The target is a bacterial DUF4258 domain-containing protein.

Target sequence: MVSYVNSPKVRFSRHAIQRMFERSIPSSVVAQVARNGAIIEDYPNDAPSPSRLQLGWNGGYPLHVVVAQDPDGSLTVITTYIPELDRWEGNYRRRKKK

Starting minibinder: MSGLSKKEQLELLKEKVKEKGGESKFGKLAIERIELAIKYLDPEDQEAFIKFLVSNKKIKEKYFKNLGIDLDEFFKNQ

Predicted starting complex, target first:
């Protein structure tokens, strides 16, 4: 069964590349999460394009990727980071309350 | 000032990392990010990326010091 089209092209902003340096995150993992990660927050009013926060995994480590949906069908990674349990619930999907 | 474009300077840095330790974990990661900067950034963003590298002590120590690459000297000489 084939129920999808070609995987979207993933582009990287300068900010995303800098974050990947700072946090030693492989680009292949970031791209996989941008394409296939679970959408945990939606930012439809982001400029210049709507974006969303997606959750995925780098081995056993959680990864958050903010990805914008470009008009041409491509995805642009805006930023990425490793969510920490002092700020996120144990499933990394919801922010902790104080 | 260097006569090389920012893209050309990044290409040379990539080759230097490959030469000095391109098979190491951090060497591979540095090459990967430099390649992304070459591929996806326009010249203005490439310049900003180079400034980010030169100004970031943690990145210089983590990715370049153990390879014997002094980024300040590298970009000064380009």
């Amino acid at each position: 069964m084939v129920s999808y089209v070609n995987s979207p092209k993933v582009r990287f902003s300068r900010h995303a590349i800098q974050r990947m340096f700072e946090r030693s995150i492989p680009s292949s993992v970031v791209a996989q999460v941008a394409r296939n990660g679970a959408i945990i927050e939606d930012y439809p009013n982001d400029a210049p394009s709507p974006s969303r926060l997606q959750l995925g995994w780098n081995g056993g480590y959680p990864l958050h990727v903010v990805v914008a949906q470009d008009p041409d069908g491509s995805l642009t990674v805006i930023t990425t980071y490793i969510p920490e349990l002092d700020r996120w619930e144990g499933n990394y999907r919801r922010r902790k309350k104080k | 000032m260097s006569g090389l474009s920012k893209k050309e300077q990044l290409e040379l840095l990539k080759e230097k990392v490959k030469e000095k330790g391109g098979e190491s974990k951090f060497g591979k990661l540095a090459i990967e990010r430099i390649e992304l900067a070459i591929k996806y950034l326009d010249p203005e963003d490439q310049e900003a990326f180079i400034k980010f590298l030169v100004s970031n002590k943690k990145i210089k120590e983590k990715y370049f010091k153990n390879l014997g690459i002094d980024l300040d000297e590298f970009f000064k000489n380009q």

All structures here are models, and every effect on binding is computed rather than measured.

The first design carries L36V, in the binder's second helix, where leucine rests against target F12, I17 and M20. The edit is predicted to destabilize the complex severely. Valine keeps F12 and I17 but no longer reaches M20, and binder R33 loses touch with I17. The shorter, β-branched side chain probably underfills this hydrophobic patch and is less suited to a helix. The starting sequence remains the current lead.

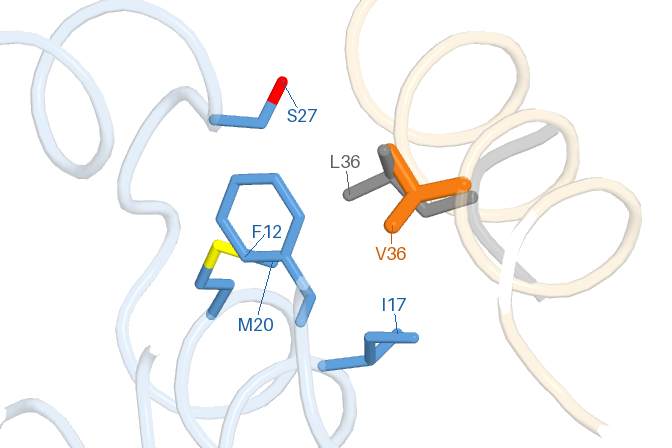
L36V beside target F12, I17, M20 and S27, with the old side chain in gray, the new one in orange and target residues in blue. In every panel, a dashed line is a polar contact in that particular model; only those that persist from model to model count as bonds in the text.

A30L+I59L alters positions in helices 2 and 4 that both contact target F21. Computed binding goes down. Both leucines still meet F21, but binder R33 parts from target I17 and binder F52 from target E22. Added bulk around the F21 ring may displace neighboring side chains, although this design cannot separate the two edits.

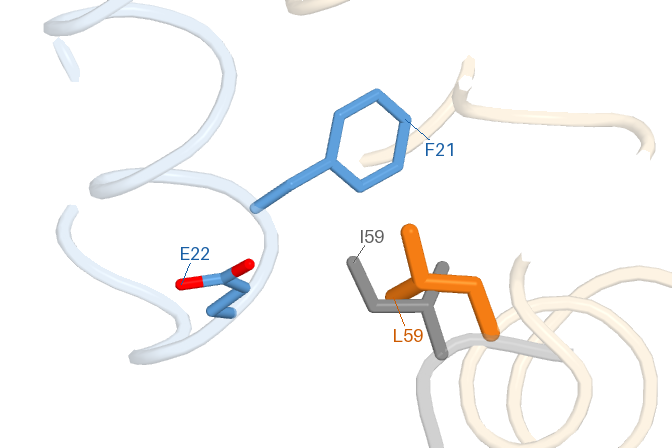
I59L with target F21 and E22.

E32F replaces a helix 2 glutamate that lies against target S27 and hydrogen-bonds to both its backbone and its side chain. The predicted loss is large. The binder can no longer be placed reliably, so the new contacts are unknown. A phenyl ring cannot reproduce those hydrogen bonds, which may help fix the binder's position.

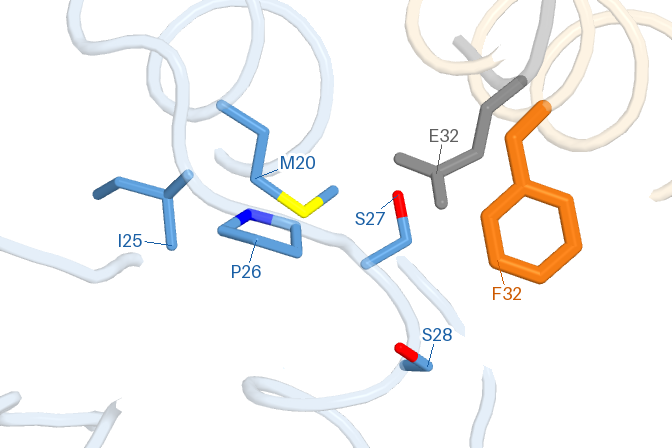
E32F near target M20, I25, P26, S27 and S28.

L36Y puts an aromatic ring in place of the leucine that meets target F12, I17 and M20. This is computed to be strongly unfavorable. Like valine, tyrosine retains F12 and I17 and misses M20. With a smaller and a larger residue both faring poorly, the site appears to select for shape as well as hydrophobicity.

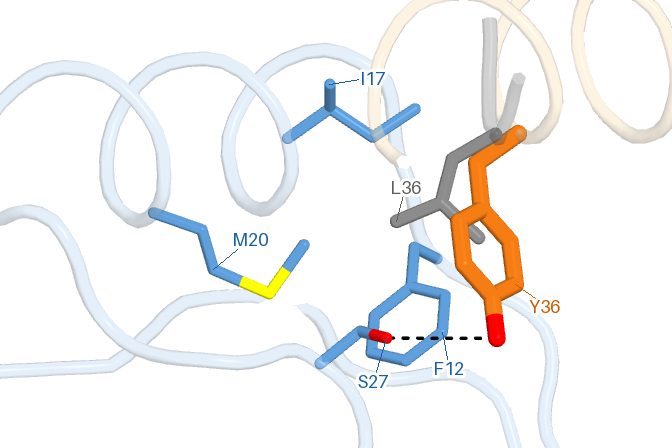
L36Y among target F12, I17, M20 and S27.

Y63L edits a helix 4 tyrosine that touches target F21 and forms hydrogen bonds with the F21 backbone and with target S24. It is predicted to be harmful. Leucine preserves the nonpolar contact but not the hydrogen bonds. Binder K62 also loses its bond to S24 and binder A30 leaves F21, while binder F49 gains target Q18. The tyrosine hydroxyl probably secures this end of the interface.

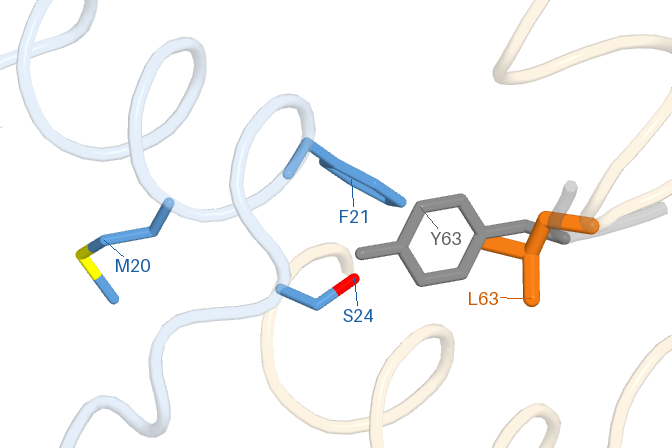
Y63L next to target M20, F21 and S24.

In helix 3, D45W replaces the aspartate that forms a salt bridge with target R14. Computed binding falls sharply. Tryptophan still lies against the arginine, but the salt bridge is gone, suggesting that a large contact surface is a poor substitute for the complementary charge.

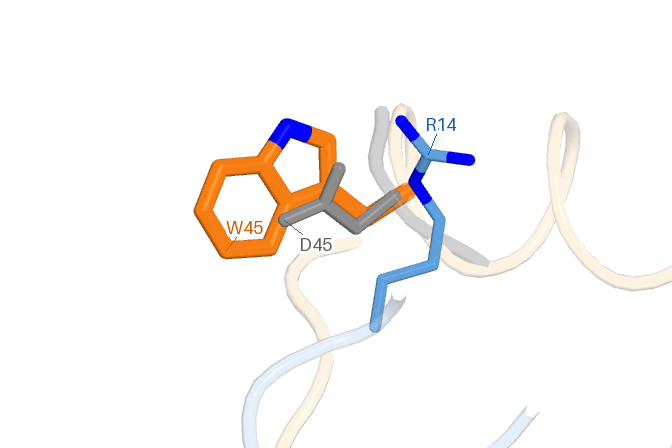
D45W and target R14.

L41E introduces an acid into the loop between helices 2 and 3, where leucine contacts target R14 and I17. The result is a predicted loss. Glutamate keeps both contacts and adds a hydrogen bond to the R14 backbone, yet forms no salt bridge. The cost of stripping water from a carboxylate beside the nonpolar I17 plausibly outweighs the new bond.

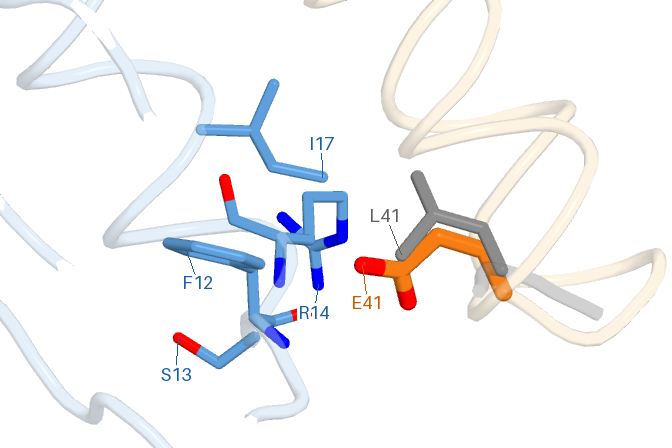
L41E facing target F12, S13, R14 and I17.

L41I exchanges the same leucine, against target R14 and I17, for its isomer. The edit is predicted to be harmless, with no clear gain. Isoleucine holds both contacts. Elsewhere, binder F49 gains target Q18, while binder A30, R33 and D45 ease away from target F21, I17 and R14, respectively, though the salt bridge survives. Nonpolar character seems to matter more here than branching. The current lead keeps its leucine.

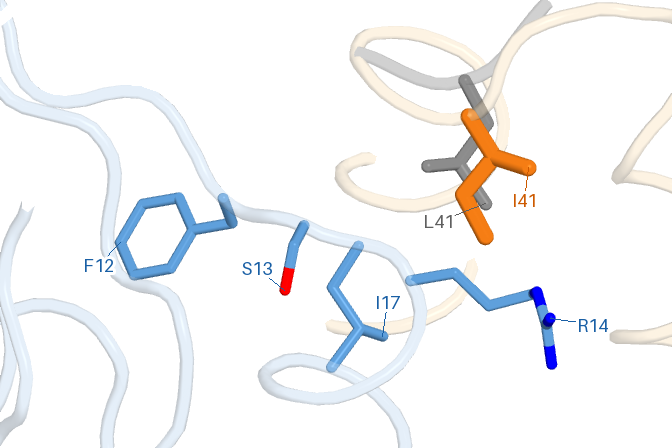
L41I facing target F12, S13, R14 and I17.

L36W+K62E changes both the leucine on target F12, I17 and M20 and a helix 4 lysine that hydrogen-bonds to target S24. The pair is predicted to destabilize the complex greatly. No dependable binding geometry emerges. Tryptophan may fit poorly, as tyrosine seems to, and the reversed charge at 62 could be repelled by target E22, but neither edit can be singled out.

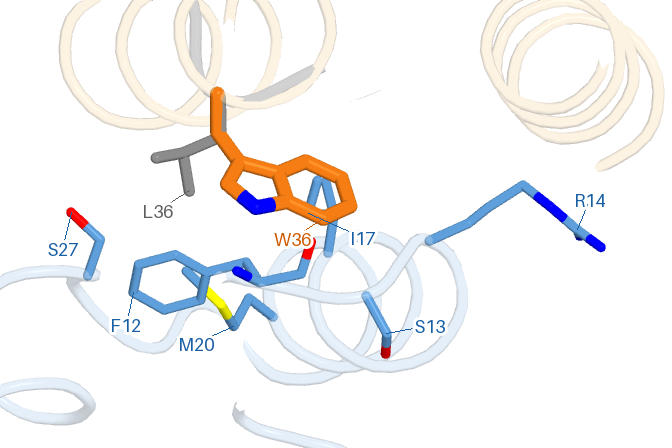
L36W, laid onto the earlier design's pose, with target F12, S13, R14, I17, M20 and S27.

E32N+A37I pairs edits in helix 2, at the glutamate bonded to target S27 and at an alanine that only grazes target I17. Computed binding drops steeply. The model again leaves the binder's placement uncertain. Asparagine is polar but shorter and uncharged, so it may fail to engage S27, while isoleucine may crowd I17. Their separate effects are unresolved.

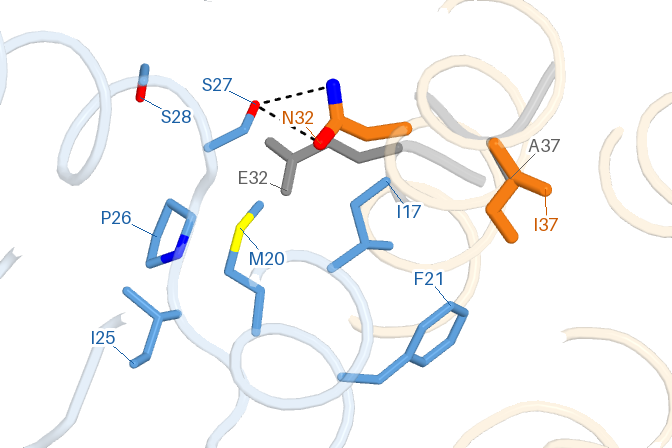
E32N+A37I near target I17, M20, F21, I25, P26, S27 and S28.

E32L tries an aliphatic residue, on its own, in place of the glutamate hydrogen-bonded to target S27. It is computed to be highly unfavorable. Leucine makes no persistent contact with the target, and binder R33 loses target I17. Since leucine suits a helix and is close to glutamate in size, the missing carboxylate is the likely cause, consistent with the phenylalanine and asparagine designs.

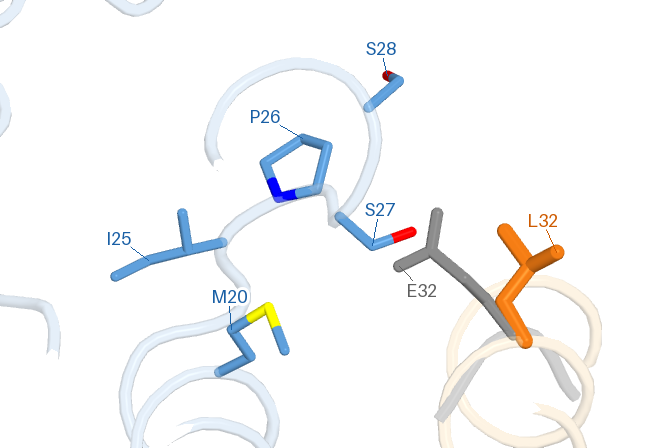
E32L near target M20, I25, P26, S27 and S28.

F52W enlarges a helix 3 ring that lies across target Q18, F21 and E22. The edit is predicted to stabilize the complex. Tryptophan meets the same residues, so the benefit probably comes from the broader indole covering more of this partly polar face of the target helix. This design becomes the current lead.

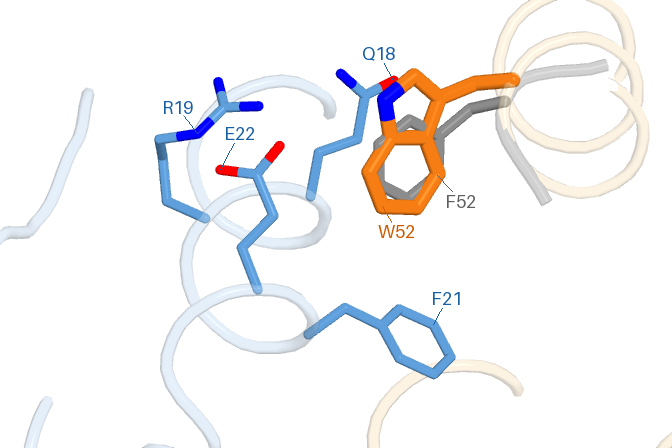
F52W against target Q18, R19, F21 and E22.

Y40W+F49I is added to that background. In helix 2, binder Y40 contacts target R11 and F12 and hydrogen-bonds to the V10 backbone; in helix 3, binder F49 touches target R14, I17, Q18 and F21. Computed binding goes up. W40 gives up the hydrogen bond, keeps R11 and F12, and reaches target K9. I49 retains I17 and Q18, and binder K62 gains a hydrogen bond to the target E22 backbone. A smaller residue at 49 may let the helices settle more closely, though this design alone cannot apportion the gain. Both edits enter the current lead.

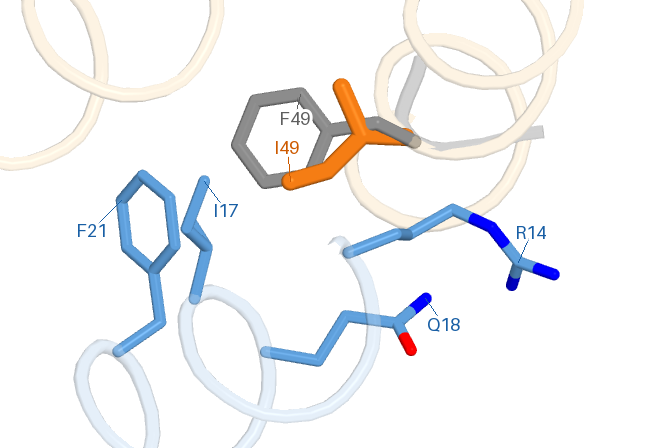
F49I with target R14, I17, Q18 and F21.

A30E replaces a helix 2 alanine that now only brushes target F21. This is predicted to be harmful. Glutamate makes fuller contact with F21 and binder L29 picks up target P26, but binder Y63 loses its nonpolar contact with F21 and binder K62 its bond to the target E22 backbone. As in the design containing A30L, a larger residue may disturb the arrangement around F21, here with the added cost of a charge beside the ring.

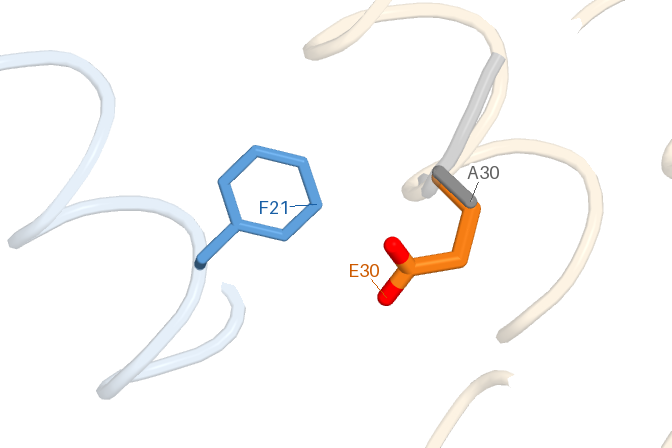
A30E and target F21.

W40Y restores tyrosine where tryptophan lies along target K9, R11 and F12. Computed binding is essentially unchanged. The hydrogen bond to the target V10 backbone returns and the K9 contact disappears, apparently an even trade. Because this design retains I49, it points to F49I as the main source of the earlier paired gain. The current lead keeps W40.

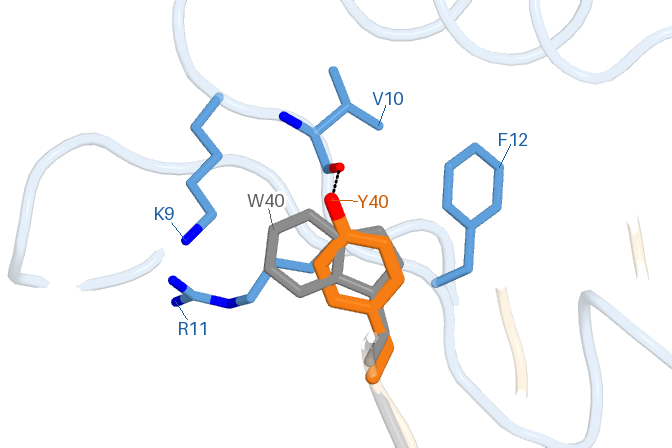
W40Y along target K9, V10, R11 and F12.

I59L is now tested alone, at a helix 4 isoleucine touching target F21 and E22. It is computed to be neutral and is not carried forward. Leucine maintains both contacts, so either isomer seems to serve. This suggests that A30L caused the loss in A30L+I59L, although the background has since changed.

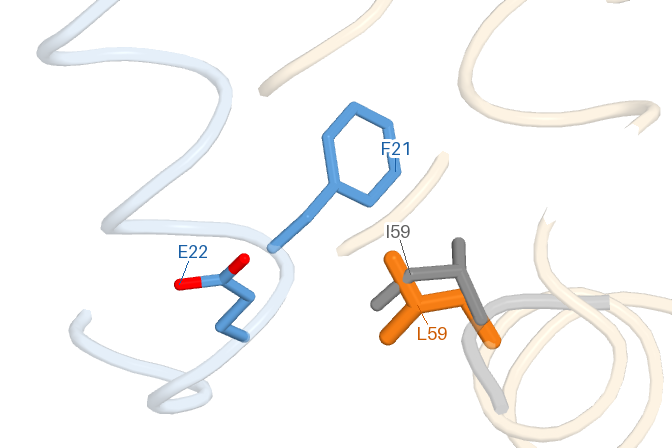
I59L with target F21 and E22.

R33F replaces a helix 2 arginine that lies against target M20 and F21 and hydrogen-bonds to the backbones of target M20 and I25. The outcome is a predicted gain. Phenylalanine forfeits the hydrogen bonds but nestles among M20, F21 and I25. Binder L29 gains target P26 and binder L41 gains target S13, while binder L36 loses M20, so that particular contact is dispensable in this setting. A nonpolar side chain probably suits this hydrophobic cluster better than a partly buried charge. F33 joins the current lead.

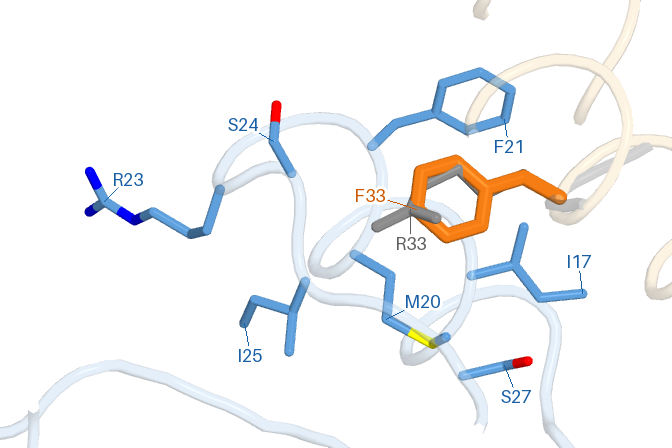
R33F amid target I17, M20, F21, R23, S24, I25 and S27.

F33L trades the ring touching target M20, F21 and I25 for an aliphatic side chain. The edit is predicted to be harmless, without improving on the current lead, which keeps F33. Leucine holds M20 and F21 but not I25; binder L36 gains target S27, and binder L29 loses target P26. The advantage over arginine therefore appears to come from hydrophobicity, with no need for aromaticity.

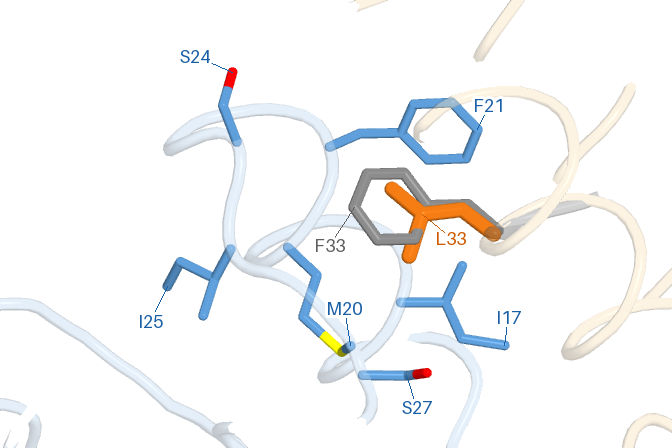
F33L amid target I17, M20, F21, S24, I25 and S27.

I34L edits a helix 2 residue with only a glancing contact to target F21. Computed binding stays about level, and the edit is not retained. Leucine has no consistent contact with the target, as expected for a conservative change at the margin of the interface.

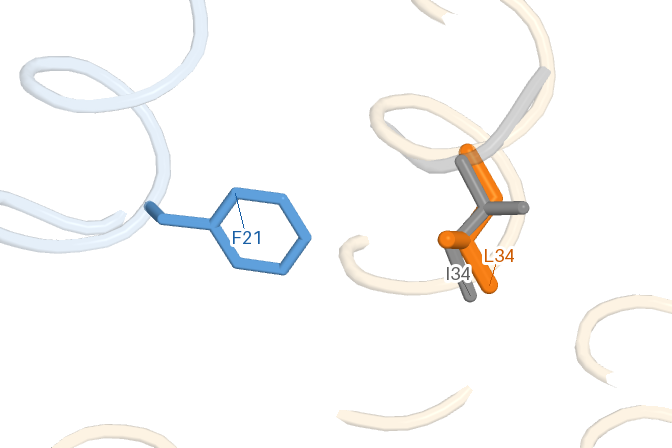
I34L and target F21.

The best design overall carries R33F+Y40W+F49I+F52W. Its interface is modelled with confidence, and its predicted binding is far stronger than that of the starting sequence.

Final sequence: MSGLSKKEQLELLKEKVKEKGGESKFGKLAIEFIELAIKWLDPEDQEAIIKWLVSNKKIKEKYFKNLGIDLDEFFKNQ

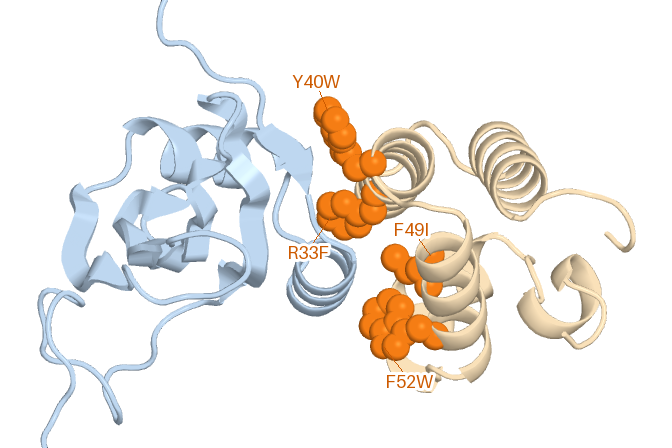
The final complex, with the target in pale blue, the binder in pale orange and side chains that differ from the start as orange spheres.

For this target, the predictions favor a well-fitted nonpolar surface over target F12, I17, M20, F21 and I25. On the binder, that means phenylalanine or leucine at 33, leucine at 36, leucine or isoleucine at 41 and 59, and isoleucine in preference to phenylalanine at 49. Tryptophan is favored at 52, across target Q18, F21 and E22, while either tryptophan or tyrosine serves at 40, along the target strand.

Around this core, the predictions favor keeping specific polar partners: binder E32 for target S27, binder D45 for target R14, and binder Y63 for target S24 and the F21 backbone. Binder K62 also bonds to S24 in the models, but its contribution is not tested alone. The predictions disfavor nonpolar replacements at 32, 45 and 63, valine or aromatic residues at 36, glutamate at 30 or 41, and probably added bulk at 30. A hydrogen bond does not by itself promise a predicted gain: next to the target's hydrophobic patches, nonpolar side chains at 33 and 41 are favored over charged ones that form such bonds.